Interviewer: The target is eukaryotic translation initiation factor 4E-1, from Mesangiospermae: MRGPSKLTHGADFYCFKHNIEPKWEDPICANGGKWTMNFPKEKSDKSWLYTLLALIGEQFDHGDEICGAVVNIREKQERISIWTKNASNEATQVSIGRQWKEFLDYNNSIGFIIHEDAKKLDRNAKDAYTA

The starting binder is a nanobody, numbered sequentially along its chain: DVQLVESGGGLVQAGGSLRLSCAASGFTGPTYLAYWGRQAPGKGREWVSGILVVVDEPAYASSVKGRFTISRDNAKNTLYLQMNNLKPEDTALYYCARLIRDDGGGADLYWGQGTQVTVSS

Computed backbone of the complex, before any changes:
């Protein structure tokens, strides 16, 4: 069972809506942020599949707010993130995070980081929201 | 020209079975994810079953788990959905879709026109 986790160390994979780049510089995502889930090595494949199906199957109440999703494969852990458009809209971001946890039956707390905060030279950007 | 063409829909009584097919042609990149979705009258679209091609790992919506089976025939570039023990609630337009990976790590979504499944009680 080795989807994205079959990739070499440092590999990334992403699925973004048409005409949206997976970069914070993209005008649509510039004021956005991301929710992140963390997984042990080789444990993200099923969660990634269900995340993609929820996204492209339009399961989110605020799907229009979502830019896309990214999975990052690293040696010790794997991460899945959902990128959103309007980080300052707390109610919408929290709704997305809670639904995402529900769809995956994910029990750990997840954090939302504003892209602008991550851009600053402080590598310890704090979660703006939790779910 | 990219095409996804569904077939195998029809009218069936509750408890019956149908097998849907989705023939793909014209794609120049590898399929990353293939799935079946459906849309019932007056309702939003929902995914039914999908498969992440590299892992060959299927997923099923809870409403169809145990009754539906997704499969692929790579030689025919065709996706299948075997639907058993059909219920009236399964009545919908069924469509297949493919997520095609591009060179930049992104993906493009393509879908077909759909095939109608109607389950009578």
């Amino acid at each position: 069972m080795r989807g994205p986790s079959k990739l070499t160390h440092g590999a990334d994979f992403y699925c973004f809506k048409h005409n949206i780049e997976p970069k914070w510089e993209d005008p649509i995502c510039a004021n956005g942020g991301k929710w992140t889930m963390n997984f042990p090595k080789e444990k993200s494949d099923k969660s990634w599949l269900y995340t993609l199906l929820a996204l492209i199957g339009e399961q989110f109440d605020h799907g229009d707010e979502i830019c896309g999703a990214v999975v990052n494969i690293r040696e010790k852990q794997e991460r899945i993130s959902i990128w959103t458009k309007n980080a300052s809209n707390e109610a919408t971001q929290v709704s997305i995070g809670r639904q995402w946890k529900e769809f995956l039956d994910y029990n750990n707390s997840i954090g939302f980081i504003i892209h602008e905060d991550a851009k600053k030279l402080d590598r310890n950007a704090k979660d703006a929201y939790t779910a | 020209d990219v095409q996804l063409v569904e077939s195998g829909g029809g009218l069936v009584q509750a408890g019956g079975s149908l097998r849907l097919s989705c023939a793909a042609s014209g794609f120049t990149g590898p399929t990353y994810l293939a799935y079946w979705g459906r849309q019932a009258p007056g309702k939003g679209r929902e995914w039914v079953s999908g498969i992440l091609v590299v892992v060959d790992e299927p997923a099923y919506a809870s409403s169809v788990k145990g009754r539906f089976t997704i499969s692929r025939d790579n030689a025919k570039n065709t996706l299948y959905l075997q639907m058993n023990n059909l219920k009236p609630e399964d009545t919908a337009l069924y469509y297949c879709a493919r997520l095609i990976r591009d060179d930049g790590g992104g993906a493009d979504l393509y879908w077909g026109q759909g095939t109608q499944v109607t389950v009578s009680s």

Designer: All structures and outcomes here are inferred from computational predictions, not measured.

Interviewer: The first candidate carries Ala107Leu in the binder's CDR3 loop. What happens?

Designer: Predicted binding is improved, and this candidate becomes the incumbent, the design that further mutations build on. Alanine has no consistent contact with the target. Leucine lies against target Tyr14 and Cys15, and its backbone hydrogen-bonds to that of Tyr14. Binder Tyr32 also gains packing against target Trp48, and binder Leu99 against target Leu52. The larger hydrophobic side chain may help seat CDR3 along the target's strand.

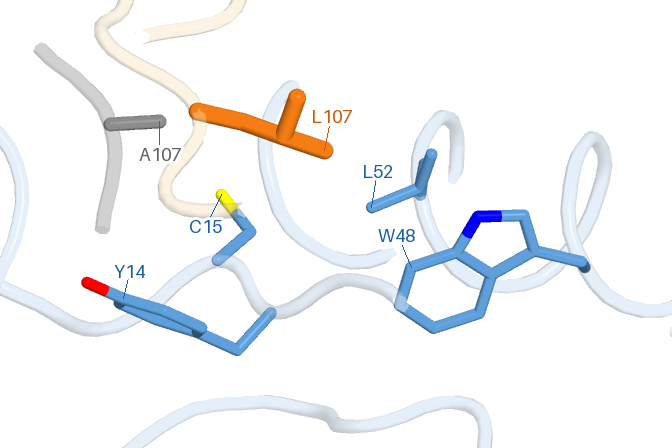
Ala107Leu, with the old side chain in gray, the new one in orange, and target Tyr14, Cys15, Trp48 and Leu52 in blue. Each close-up shows one of several predicted models, with close polar atoms joined by dashes; the description keeps to bonds found in a majority of the models.

Interviewer: With Leu107 in place, what does Tyr32Leu do in CDR1?

Designer: It comes out far behind in the prediction. Tyrosine rests against target Phe13, Trp48 and Leu52 and hydrogen-bonds to Trp48, whereas leucine only grazes target Met1. The backbone hydrogen bonds from binder Gly105 and Leu107 to target Tyr14 also disappear. Hydrophobicity alone seems insufficient here.

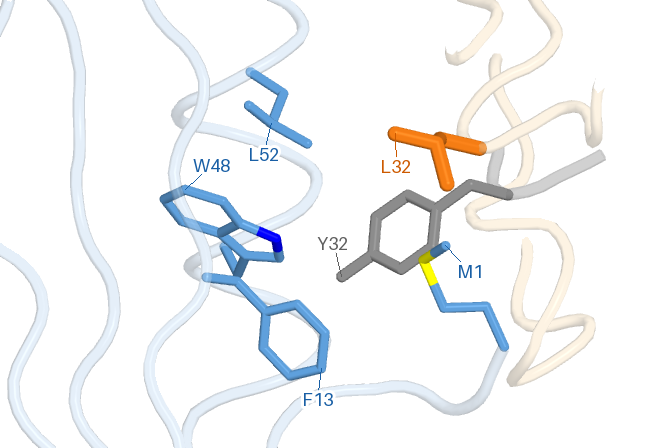
Tyr32Leu, shown with target Met1, Phe13, Trp48 and Leu52.

Interviewer: How about Arg101Phe in CDR3?

Designer: Predicted binding is essentially unchanged, so arginine stays. Either side chain lies against target Phe13, and the aromatic ring brings no evident advantage. Some contacts elsewhere are lost, including the hydrogen bond from binder Gly105 to target Tyr14, without a clear cost.

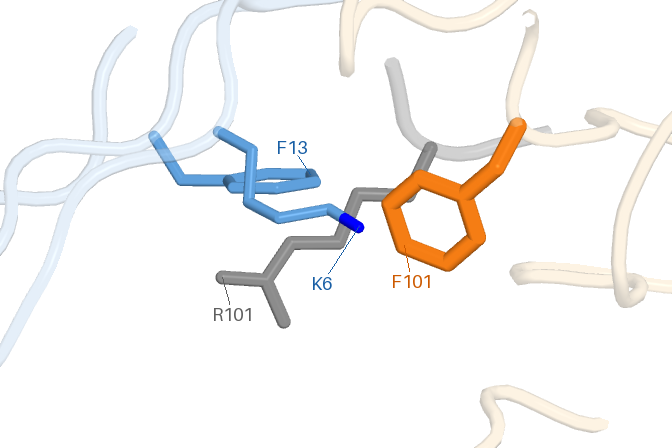
Arg101Phe beside target Lys6 and Phe13.

Interviewer: What comes of Ala59Leu in CDR2?

Designer: It comes out about level with the incumbent in the prediction and is not kept. Alanine already meets Leu49 and Tyr50 on the target's helix, and leucine extends that reach to Lys46 and Leu53. There appears to be room for a larger residue, but touching more of the target does not automatically help.

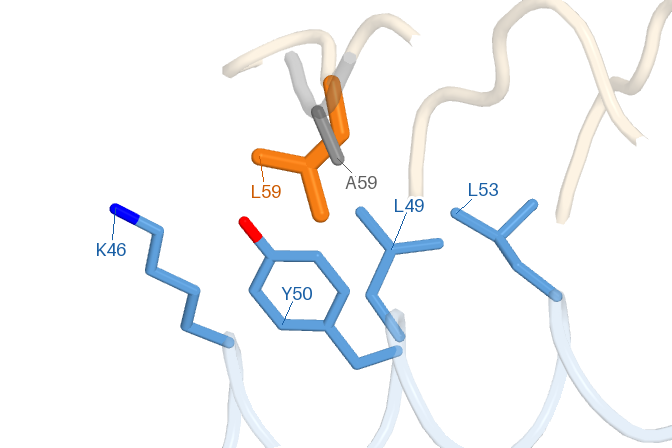
Ala59Leu with target Lys46, Leu49, Tyr50 and Leu53.

Interviewer: And Tyr32Phe, back in CDR1?

Designer: Predicted binding is sharply reduced. Phenylalanine is tyrosine without the hydroxyl. It still meets target Phe13 and Leu52, but loses both the packing and the hydrogen bond with Trp48. The CDR3 backbone bonds to target Tyr14 go as well. So small a chemical change suggests that the bond to Trp48 helps organize the wider interface.

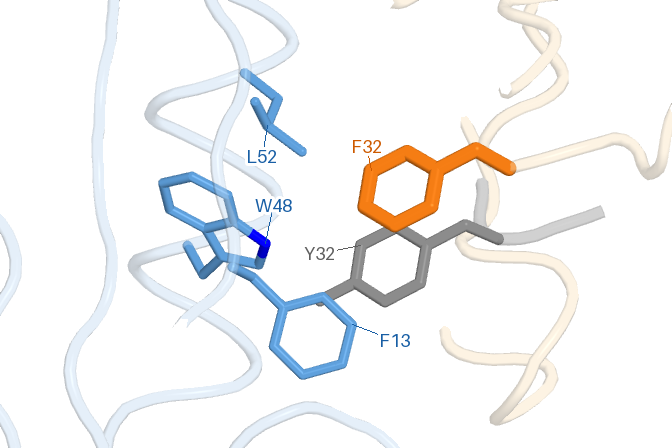
Tyr32Phe among target Phe13, Trp48 and Leu52.

Interviewer: How does Gly50Gln fare in CDR2?

Designer: This candidate falls far behind in the prediction. Glycine only brushes target Leu49 and Leu53. With glutamine, the binder cannot be placed reliably, so there are no new contacts to interpret. One possibility is that a long polar side chain has no room against this hydrophobic face of the helix.

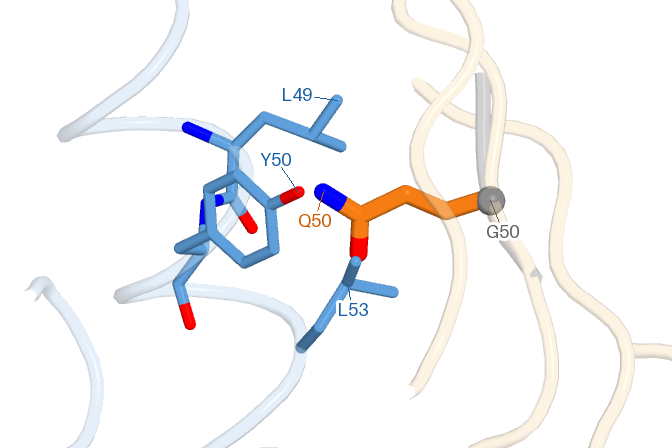
Gly50Gln laid onto the incumbent's pose, with target Leu49, Tyr50 and Leu53.

Interviewer: What is the effect of Leu33Tyr in CDR1?

Designer: A large reduction in predicted binding. Leucine nestles against target Leu49 and Leu52, a natural match between aliphatic side chains. The tyrosine candidate has no dependable binding arrangement. Its rigid ring may fit that spot poorly, though there are no contacts to confirm it.

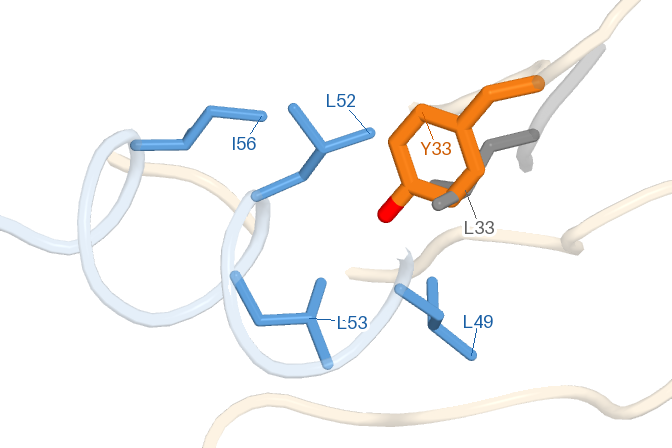
Leu33Tyr with target Leu49, Leu52, Leu53 and Ile56.

Interviewer: What about Leu33Trp at the same position?

Designer: It also comes out far behind in the prediction. Tryptophan keeps the contacts with target Leu49 and Leu52 and adds Leu53 and Ile56, but the binder shifts. Although binder Glu57 now reaches target Lys46, binder Arg101 leaves target Phe13, and CDR3 loses its backbone bonds to target Tyr14. Together with the tyrosine result, this suggests that a bulky ring here interferes with how the binder sits.

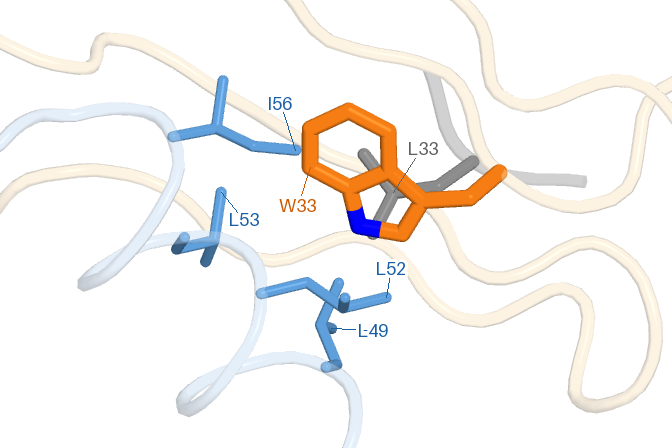
Leu33Trp alongside target Leu49, Leu52, Leu53 and Ile56.

Interviewer: In CDR3, what does Gly105Val do?

Designer: Predicted binding is reduced. Glycine makes a backbone hydrogen bond with target Tyr14, while valine merely skims that residue. A branched side chain restricts the backbone, which may keep the loop from taking the shape that pairs with the target's strand.

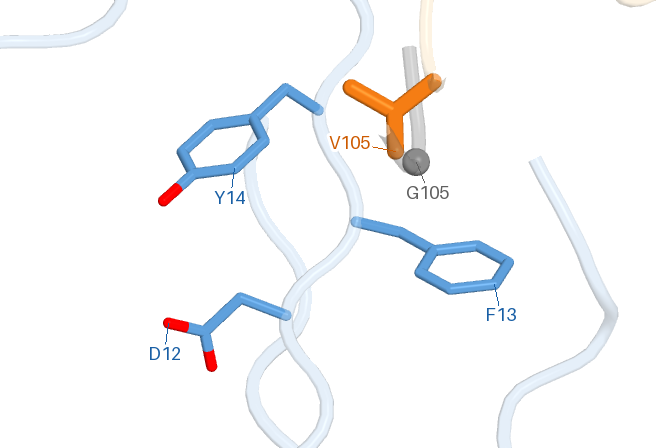
Gly105Val near target Asp12, Phe13 and Tyr14.

Interviewer: How does Val55His in CDR2 compare?

Designer: The prediction puts it about even with the incumbent, so valine remains. Valine makes only glancing contact with target Asp45, and histidine settles against it more fully. A polar ring is a reasonable neighbor for an acidic residue, but no hydrogen bond or salt bridge appears.

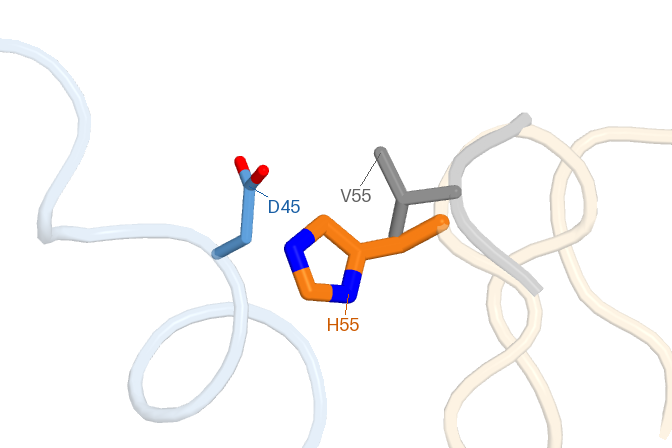
Val55His next to target Asp45.

Interviewer: What happens with Tyr32Trp in CDR1?

Designer: Predicted binding is greatly reduced. Tryptophan still lies against target Phe13 and Trp48, but lacks tyrosine's hydrogen bond to Trp48 and its contact with Leu52. Binder Gly105 loses its bond to target Tyr14, while binder Glu57 gains contact with target Lys46. Tryptophan can donate a hydrogen bond, but its geometry probably does not suit this site.

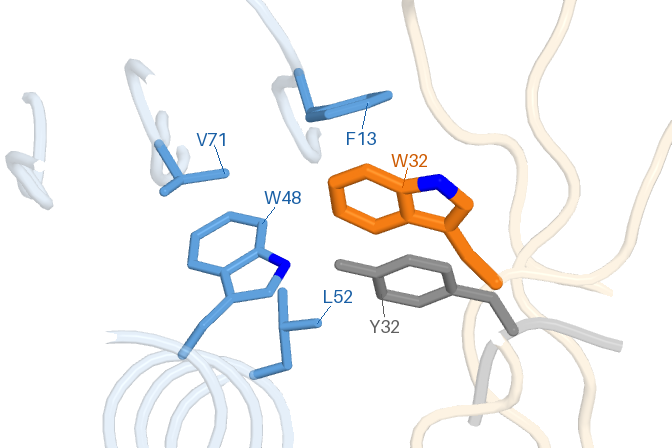
Tyr32Trp with target Phe13, Trp48, Leu52 and Val71.

Interviewer: And Gly104Met in CDR3?

Designer: That candidate comes out behind in the prediction. Glycine hardly touches target Tyr14, and methionine makes only faint contact with target Ser5 and Tyr14. Binder Glu57 again reaches target Lys46, but binder Gly105 loses its backbone bond. The loop may need glycine's flexibility. The lost bond is unlikely to be the whole explanation, since Arg101Phe loses it without a clear penalty.

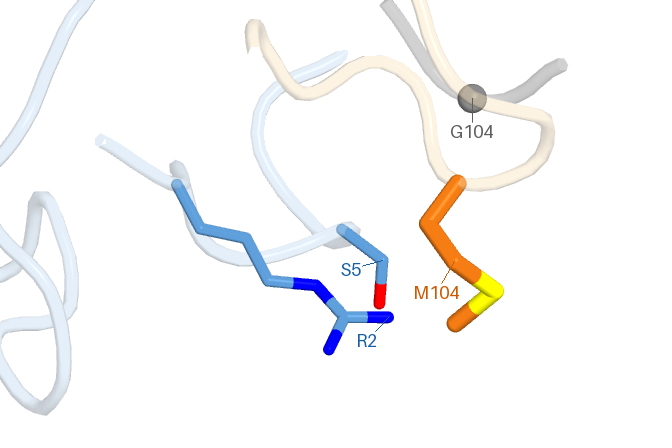
Gly104Met, with the earlier binder laid onto the new pose, near target Arg2 and Ser5.

Interviewer: What does Tyr32Arg give in CDR1?

Designer: Predicted binding is reduced by a wide margin. No trustworthy pose emerges to compare with tyrosine's contacts at target Phe13, Trp48 and Leu52. Arginine can form hydrogen bonds, but a long, charged side chain is plausibly a poor match for these largely hydrophobic surroundings.

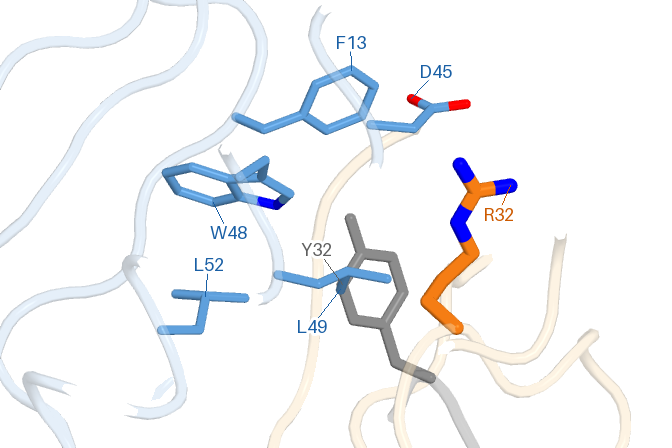
Tyr32Arg with target Phe13, Asp45, Trp48, Leu49 and Leu52.

Interviewer: How does Leu99Phe in CDR3 turn out?

Designer: It lands behind the incumbent in the prediction. Leucine bridges Cys15 on the target's strand and Leu52 on its helix, whereas phenylalanine rests on target Ile56 instead. Binder Leu107 also loses its packing against target Tyr14 and Cys15, and binder Leu109 comes away from Ile56. The ring seems to unsettle its neighbors.

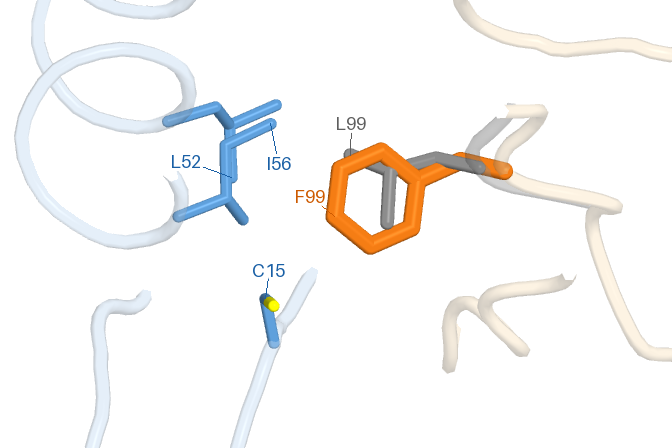
Leu99Phe among target Cys15, Leu52 and Ile56.

Interviewer: What about Tyr32His in CDR1?

Designer: Predicted binding is greatly improved, and this candidate becomes the incumbent, with Leu107 retained. Histidine keeps the contact with target Phe13 and the hydrogen bond to Trp48, while giving up tyrosine's packing against Trp48 and Leu52. The binder's own Leu52, in CDR2, now meets target Trp48.

Of the replacements tried here, only histidine is seen to preserve that hydrogen bond, which may explain why it stands apart. Its smaller ring may also fit more comfortably than tyrosine's, but the contacts alone do not explain the size of the gain.

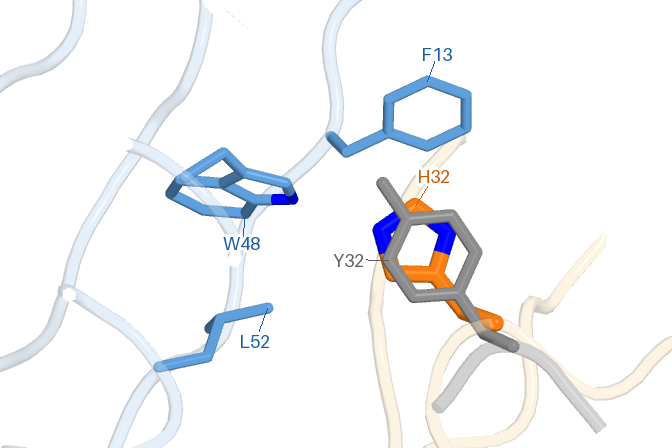
Tyr32His with target Phe13, Trp48 and Leu52.

Interviewer: On that background, what does Gly106Tyr do in CDR3?

Designer: Predicted binding is about the same, so the mutation is not carried forward. Glycine just brushes target Tyr14. Tyrosine lies against target Tyr14 and Pro22 and hydrogen-bonds to Glu21. This position evidently accepts a large side chain, although the contacts do not show why the added interactions bring no benefit.

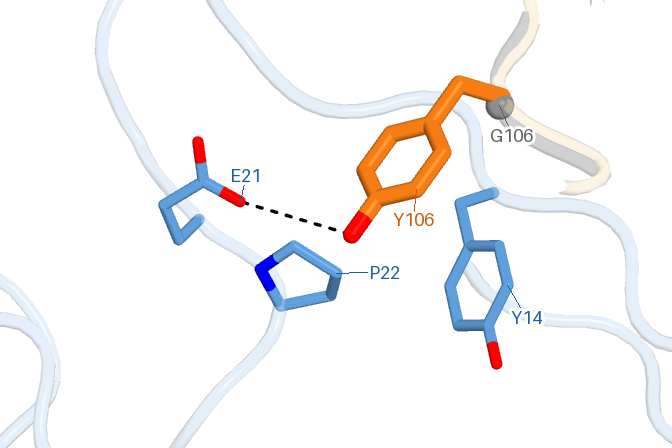
Gly106Tyr beside target Tyr14, Glu21 and Pro22.

Interviewer: Which design is best overall?

Designer: The one carrying Tyr32His+Ala107Leu. It comes out far ahead of the starting nanobody in the prediction, and its interface is modelled with confidence.

Its sequence is: DVQLVESGGGLVQAGGSLRLSCAASGFTGPTHLAYWGRQAPGKGREWVSGILVVVDEPAYASSVKGRFTISRDNAKNTLYLQMNNLKPEDTALYYCARLIRDDGGGLDLYWGQGTQVTVSS

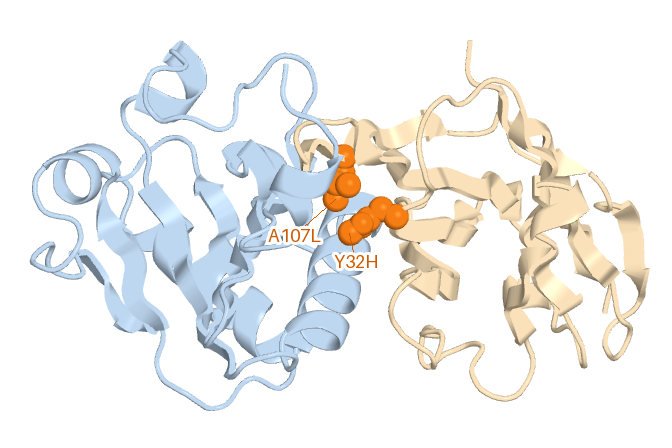
The whole final complex, with the target in pale blue, the binder in pale orange, and the Tyr32His+Ala107Leu side chains as orange spheres.

Interviewer: So what does this target want from a binder?

Designer: The predictions favor a binder that covers the hydrophobic face of the target's helix while pairing with the nearby strand. Binder position 32 calls for a ring that can lie against target Phe13 and hydrogen-bond to Trp48, with histidine preferred over tyrosine. Along the strand, binder Gly105 and Leu107 make backbone bonds to target Tyr14, and the leucine side chain covers target Phe13, Tyr14 and Cys15. Leucine is also favored at binder positions 33 and 99, both against target Leu52.

Binder Tyr35, Trp47, Leu109 and Trp111 add hydrophobic cover over target Tyr50, Leu53 and Ile56, and binder Arg45 forms a salt bridge with target Glu58. No candidate varies these, so their preferences remain untested.

On the binder, the predictions argue against losing the hydrogen bond at 32, putting aromatic bulk at 33 or 99, and replacing the glycines at 50, 104 and 105, though each glycine faces only one substitute here. The mutations at 55, 59, 101 and 106 are tolerated without helping. Overall, the predictions favor side chains that fit while preserving the hydrogen bonds to target Trp48 and Tyr14 over those that simply touch more surface.